# A helical minibinder against a bacterial cupin domain

The site on this target, a bacterial cupin type-2 domain-containing protein, mixed exposed hydrophobic side chains with charged residues and stretches of loop backbone. A binder had to cover the greasy parts without stranding the polar groups beside them. All structures and binding outcomes described here came from computer modelling, and none was measured.

Target sequence: MSSFRARWDDLPEREVLTNNFRTAMTGKETGVNRIRWIHPTVVPTHSHPDCEQTVIVTKGRIIFTVEDDEFTLEPGEIAILPRNVPHGGRSIEGEAEFIEIFAPTRIENLLGFVGSSSMPDPDEGTGA

Starting binder, 92 residues: DAFFEQLSPGNRRKAKRMLRFGVEGLREGQRAKRRIAGLEDEDDEDAGLSREELEVVMEIFFDNLKRRLKLKIDPAKEAAYKERFIEALLAQ

The predicted pose of the binder on its target:
């Protein structure tokens, strides 16, 4: 049924960080992103206290960091990041693509795109 | 809206932004899907979300709100808030 499927190339894509492009589709339980990195791309270390994240590389290679470990992910390889596990990554060369899955889904997966680092968040330094 | 008024000013700003992101994002994605499906003459220049789509936004919005802002909301009150938001958004 067409209401249950889409093609990534037909959905809005947004640059969420320099050279880091996201397309998103969500269900009620999980949210899915297709991520494209064009070299050079750097994603600083961060964690998600409220969801689990899965990364599946589909094109090219990326360097992935999890806690103190660093390794290369190639097409067909997968990483699963439980809540609160610090992780980040960087491109190696050319273009890479991977799928991200979040469970439970995040509201950002509804938006298609929001420039997270350029978006003011007035309470980042107030409440904690 | 009375729901937002009970929140601290910081949480209110976060909640309003999260709701806007959800509504605008889903609207953008559904517009793209309709274009791809080649949907004809039912194209209304007001690309509003259906009730079913707004229910998805509300479910995800309140779930994210509770987890990220560490809010406890009585389930019966939550259901009532969701309904009021849906009605208000449909009325626009």

In the starting model, the binder's helix 2 ran past target residues D10 to R14 and reached target L110. Its helix 3 lay against target P104 to L110 and D50. Each variant was built on the best design so far, called the reference, and compared with it.

## Helix 2 and its neighbor on helix 3

R17K left predicted binding unchanged. Binder R17 had no persistent partner on the target, and the lysine only grazed target E124, with the binder sitting somewhat differently. The swap kept a long, positive side chain at a peripheral position, and the starting design remained the reference.

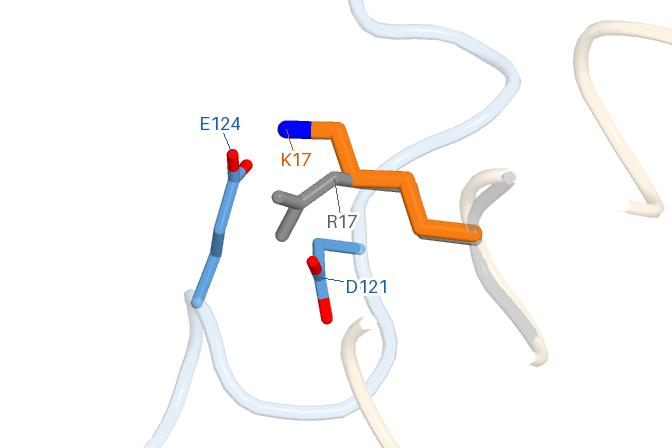
R17K near target D121 and E124, with the old binder laid onto the new pose; in the close-ups the old side chain is gray, the new one orange and target residues blue. Each close-up shows one of several predicted models, with close polar atoms joined by dashes; a bond that most other predictions lack is treated as absent in the text.

G22N ranked worse and was dropped. Binder G22, in helix 2, had lightly brushed target I107, L110 and L111. The asparagine variant could not be placed reliably on the target, so its contacts were unknown. A polar side chain may have been hard to accommodate so close to this hydrophobic patch.

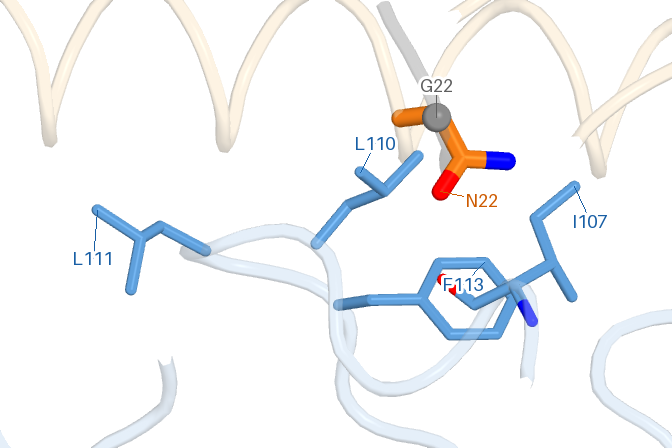
G22N with target I107, L110, L111 and F113.

With R20E, predicted binding stayed about the same, and the mutation was not kept. Neither arginine nor glutamate at this helix 2 position made lasting contact with the target, which probably explains why a full charge reversal was tolerated.

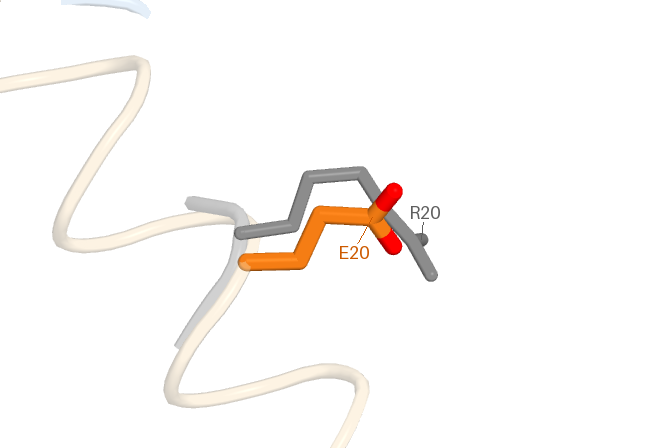
R20E, with no target residue close enough to be drawn.

I60L ranked level with the reference and was not adopted. On helix 3, binder I60 had rested against target T105, I107 and L110, whereas leucine kept only L110. Binder N64 also lost its hydrogen bond to the target T105 backbone, and binder R68 its salt bridge to target D50. Leucine preserved the size and hydrophobicity of the position, and the lost contacts carried no evident cost.

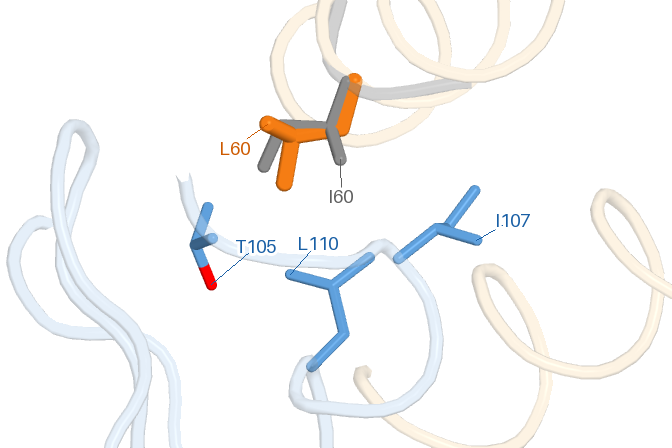
I60L with target T105, I107 and L110, the old binder laid onto the new pose.

I36A was predicted to boost binding and became the reference. Binder I36, in helix 2, had leaned on target D10, and alanine maintained that contact. A bulky hydrocarbon is a poor neighbor for a carboxylate, so trimming it may have eased crowding or left the aspartate better exposed to water.

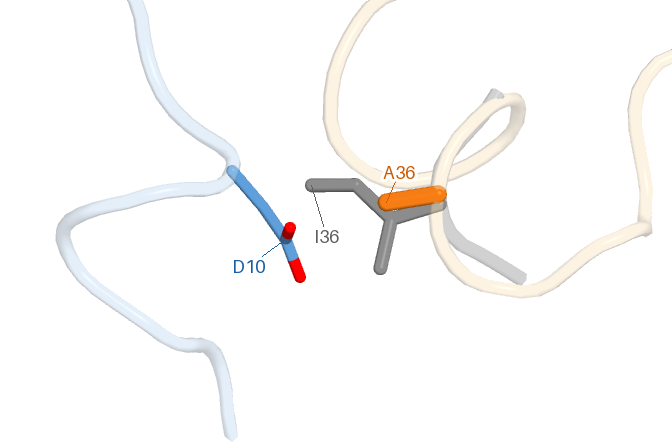
I36A beside target D10, the old binder laid onto the new pose.

## The central helices and the surrounding scaffold

G25F/E28Q/R68E was expected to reduce affinity and was discarded. In helix 2, binder G25 had only skimmed target L110, L111 and G112, while phenylalanine pressed against both leucines. Binder E28 had lain against target P12 and formed a salt bridge with target R14, but the neutral glutamine made only faint contact with either.

On helix 3, binder R68 had paired with target D50 and E108, despite the like charge of target R106 nearby. Glutamate there held no contact, and the binder as a whole moved. Lost charge pairing may have outweighed the added hydrophobic contact, although the three mutations were not tested separately.

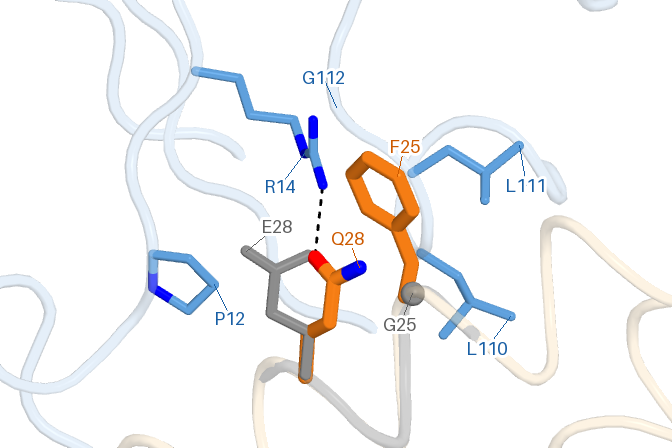
G25F and E28Q with target P12, R14, L110, L111 and G112, the old binder laid onto the new pose.

E45A/F85L/A88R ranked better, and all three mutations joined I36A in the reference. Binder position 45 lay in a loop and positions 85 and 88 in helix 4, and none engaged the target consistently before or after. The contacts did not explain the gain. An effect on the binder's fold or its more positive net charge was possible, but no single mutation could be credited.

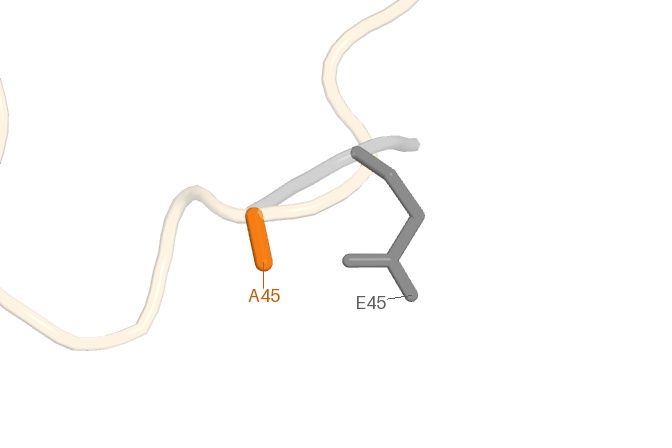
E45A, with no target residue close enough to be drawn.

A32T/V57F/E59A was predicted to diminish binding sharply and was not retained. Binder A32, in helix 2, had been in marginal contact with target D10 and P12, and threonine settled against P12. On helix 3, binder V57 had touched target L110, and phenylalanine reached I107 as well. Replacing binder E59 with alanine removed a glancing contact with target K28.

The binder also repositioned. Its F21 met target F113 and its R67 gained a salt bridge to target D50, but its L26 lost contact with target L110 and G112, including a backbone hydrogen bond to L110. The larger side chains may have wedged the binder out of place, though the loss could not be assigned to any one mutation.

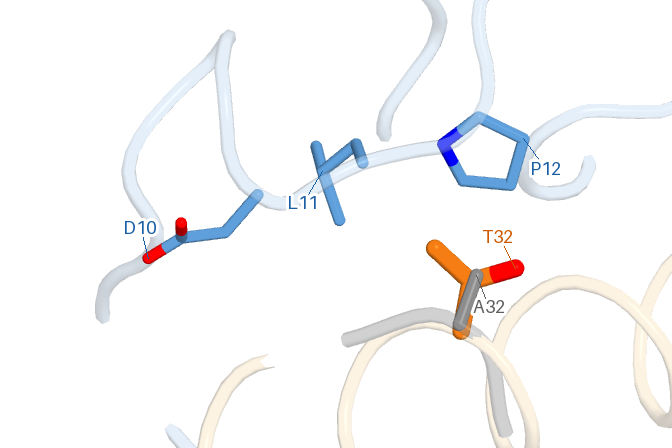
A32T with target D10, L11 and P12, the old binder laid onto the new pose.

## Helix 3 and adjoining positions

F61M was expected to enhance affinity greatly and was carried into the reference. Binder F61 had made only slight contact with target I107, whereas methionine nestled against both I107 and L110. Its flexible, unbranched chain could plausibly follow these aliphatic residues more closely than a rigid ring.

Contacts changed elsewhere too. Binder E28 reached target L111, and binder E53 reached target F113 and G115. Binder L26 and G29 gave up backbone hydrogen bonds to target L110 and L111, respectively, and L26 left target G112. The gain may therefore have reflected a better fit across the interface as well as at the methionine.

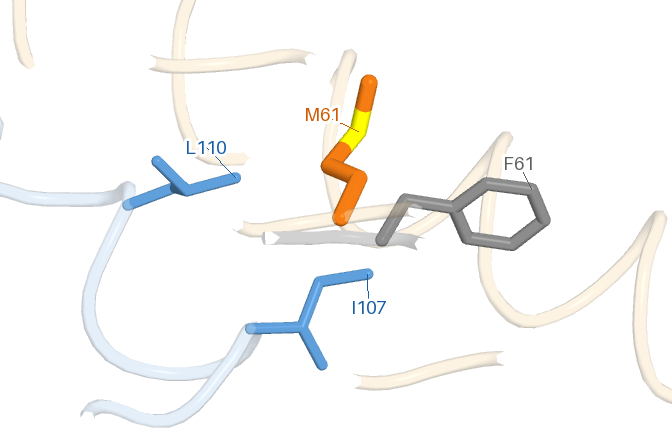
F61M with target I107 and L110.

M58E ranked far worse and was rejected. Neither side chain at this helix 3 position had a stable contact with the target. Even so, binder E53 lost target F113 and G115, and binder V57 lost F113, while binder M18 and I60 gained contact with target I107. The effect appeared indirect: methionine may have supported the packing of the binder's own helices in a way that a charged residue could not.

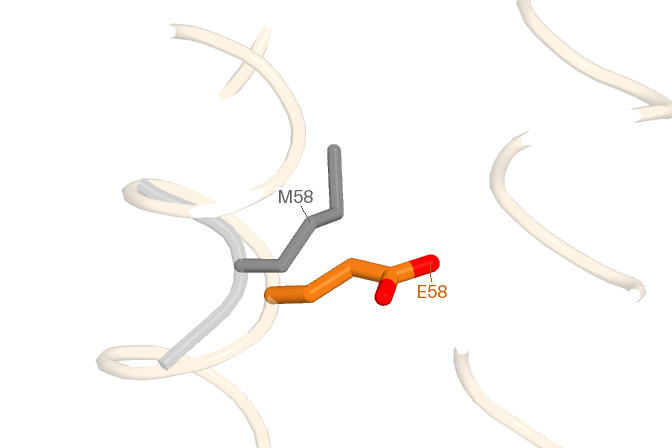
M58E, with no target residue close enough to be drawn.

Predicted binding was unchanged by L71I, which was not taken forward. Binder position 71 lay in the loop after helix 3, and neither residue engaged the target persistently. A swap between similar hydrophobic side chains there apparently disturbed little.

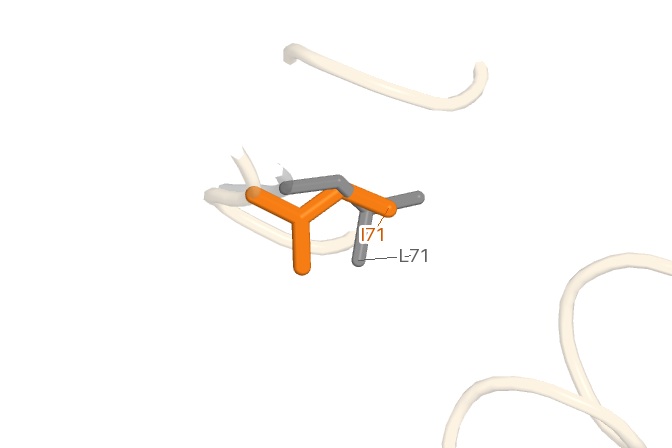
L71I, with no target residue close enough to be drawn.

M18H/A32E/I60L reduced predicted binding severely, and the reference stood. In helix 2, binder M18 had grazed target I107 and binder A32 had sat against target P12. On helix 3, binder I60 had contacted target T105, L110 and F113. The variant yielded no trustworthy bound arrangement from which to read new contacts.

I60L alone had been neutral, which cast suspicion on the more polar residues introduced into helix 2. That earlier test predated the F61M rearrangement, however, so a contribution from the leucine could not be excluded.

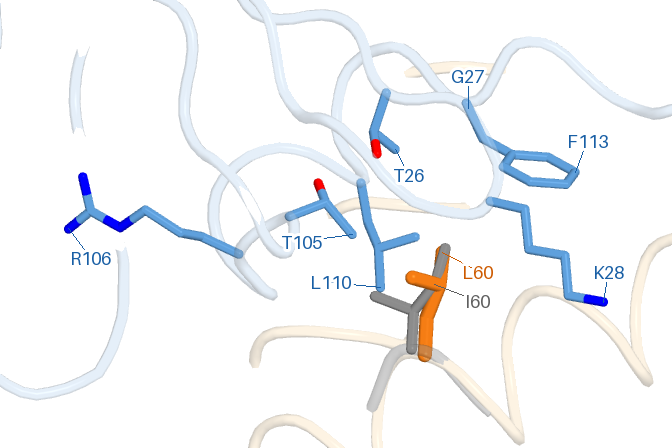
I60L with target T26, G27, K28, T105, R106, L110 and F113, the variant laid onto the earlier design's pose.

## The polar edges of the interface

N64D ranked about the same as the reference and was not kept. On helix 3, binder N64 had hydrogen-bonded to the backbone of target T105 and I107 while lying against R106 and I107. Aspartate retained all but the T105 bond, consistent with its similar shape and its lack of a side-chain hydrogen donor. It also put negative charge near target E108.

Binder R67 and R68 lost their salt bridges to target D50, and binder M18 gained contact with target I107. The neutral result suggested that these salt bridges were not essential in themselves.

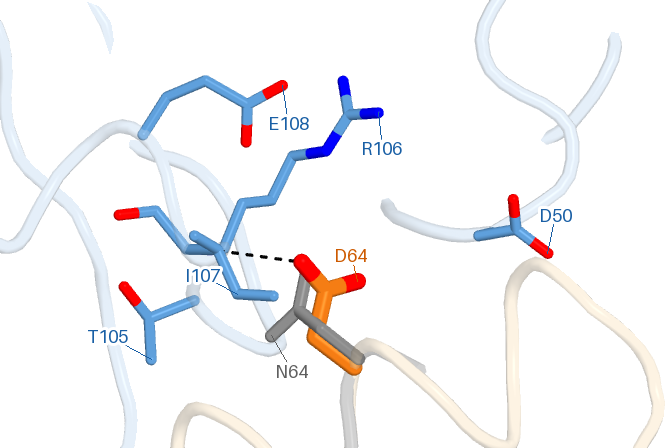
N64D with target D50, T105, R106, I107 and E108.

E53Q made no appreciable difference to predicted binding, so the glutamate stayed. Binder E53, in helix 3, had lain along target F113 and G115. Glutamine kept F113 and exchanged G115 for target S118. With no salt bridge involved, the length of the side chain probably mattered more than its charge.

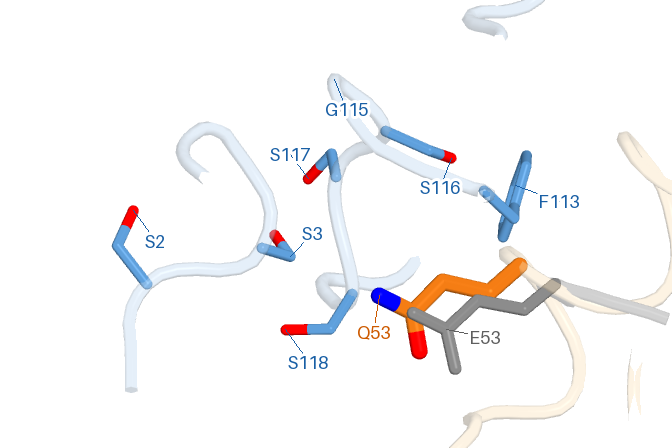
E53Q with target S2, S3, F113 and G115 to S118.

A36Y was predicted to diminish binding strongly and was discarded. Binder A36 had touched only target D10. Tyrosine contacted both D9 and D10 and formed a hydrogen bond to the D9 backbone, so the added contacts did not account for the loss. Since alanine outranked both isoleucine and tyrosine, bulk beside this acidic stretch seemed unfavorable.

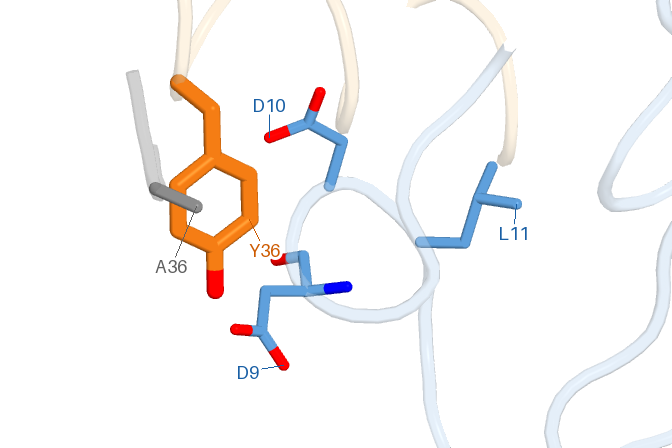
A36Y with target D9, D10 and L11.

R67F was expected to reduce affinity by a large margin and was not adopted. On helix 3, binder R67 had hydrogen-bonded to the backbone of target D50 and T105, rested against D50 and P104, and formed a salt bridge with D50. Phenylalanine merely touched D50. The binder moved, and its I60 lost target F113.

Because the N64D variant had tolerated losing the salt bridge, the likelier causes were the missing backbone hydrogen bonds and a nonpolar ring placed against an aspartate.

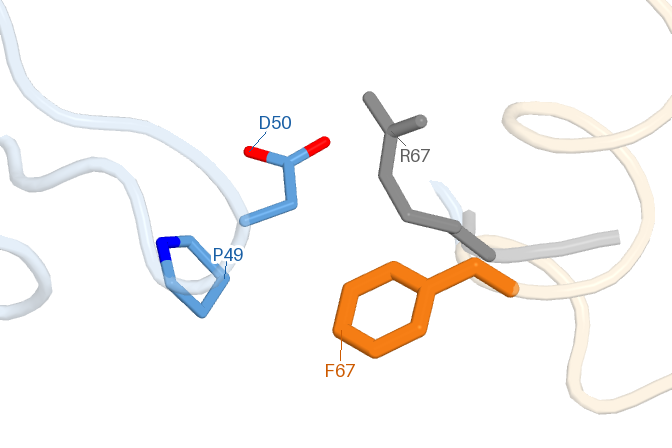
R67F with target P49 and D50, the old binder laid onto the new pose.

## The resulting design

The best design overall carried I36A/E45A/F61M/F85L/A88R. It ranked far better than the starting binder, and its interface was predicted with confidence.

Final sequence: DAFFEQLSPGNRRKAKRMLRFGVEGLREGQRAKRRAAGLEDEDDADAGLSREELEVVMEIMFDNLKRRLKLKIDPAKEAAYKERLIERLLAQ

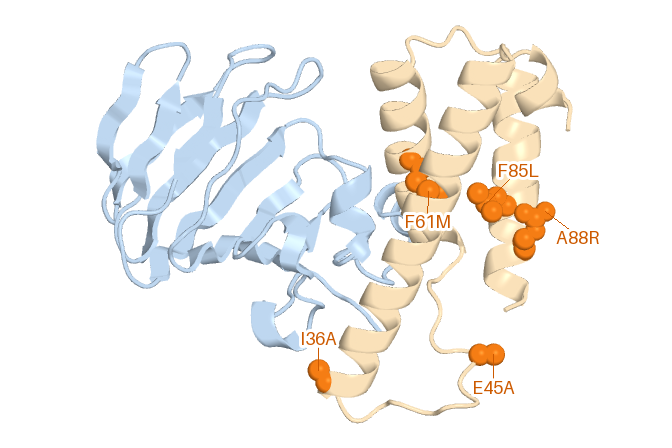
The final complex, with the target pale blue, the binder pale orange and side chains that differ from the start as orange spheres.

## What the target wanted from a binder

The predictions favored close hydrophobic cover of target I107, L110 and F113. Binder V57, I60 and M61 supplied much of it, with help from F21, L26 and V56. At position 61, flexible methionine was strongly preferred to phenylalanine. Behind this face, the models favored methionine over glutamate at binder position 58, despite the lack of direct contact.

Along target D10 to P12, the predictions favored a small residue at binder position 36. Binder A32 and G22 were also best left small on the available evidence, although larger residues at 32 were tested only in combinations. Binder E28 offered a matching charge to target R14, and R68 did so for target D50 and E108, but neither was tested alone.

At target D50 and the T105 to I107 backbone, the models favored hydrogen-bonding side chains: arginine at binder position 67, and asparagine or aspartate at 64. Binder positions 17, 20, 53 and 71 tolerated the substitutions tried. The changes to avoid, according to the predictions, were aromatic rings against the target's aspartates, asparagine at binder position 22 beside the hydrophobic patch, and negative charge at binder position 58.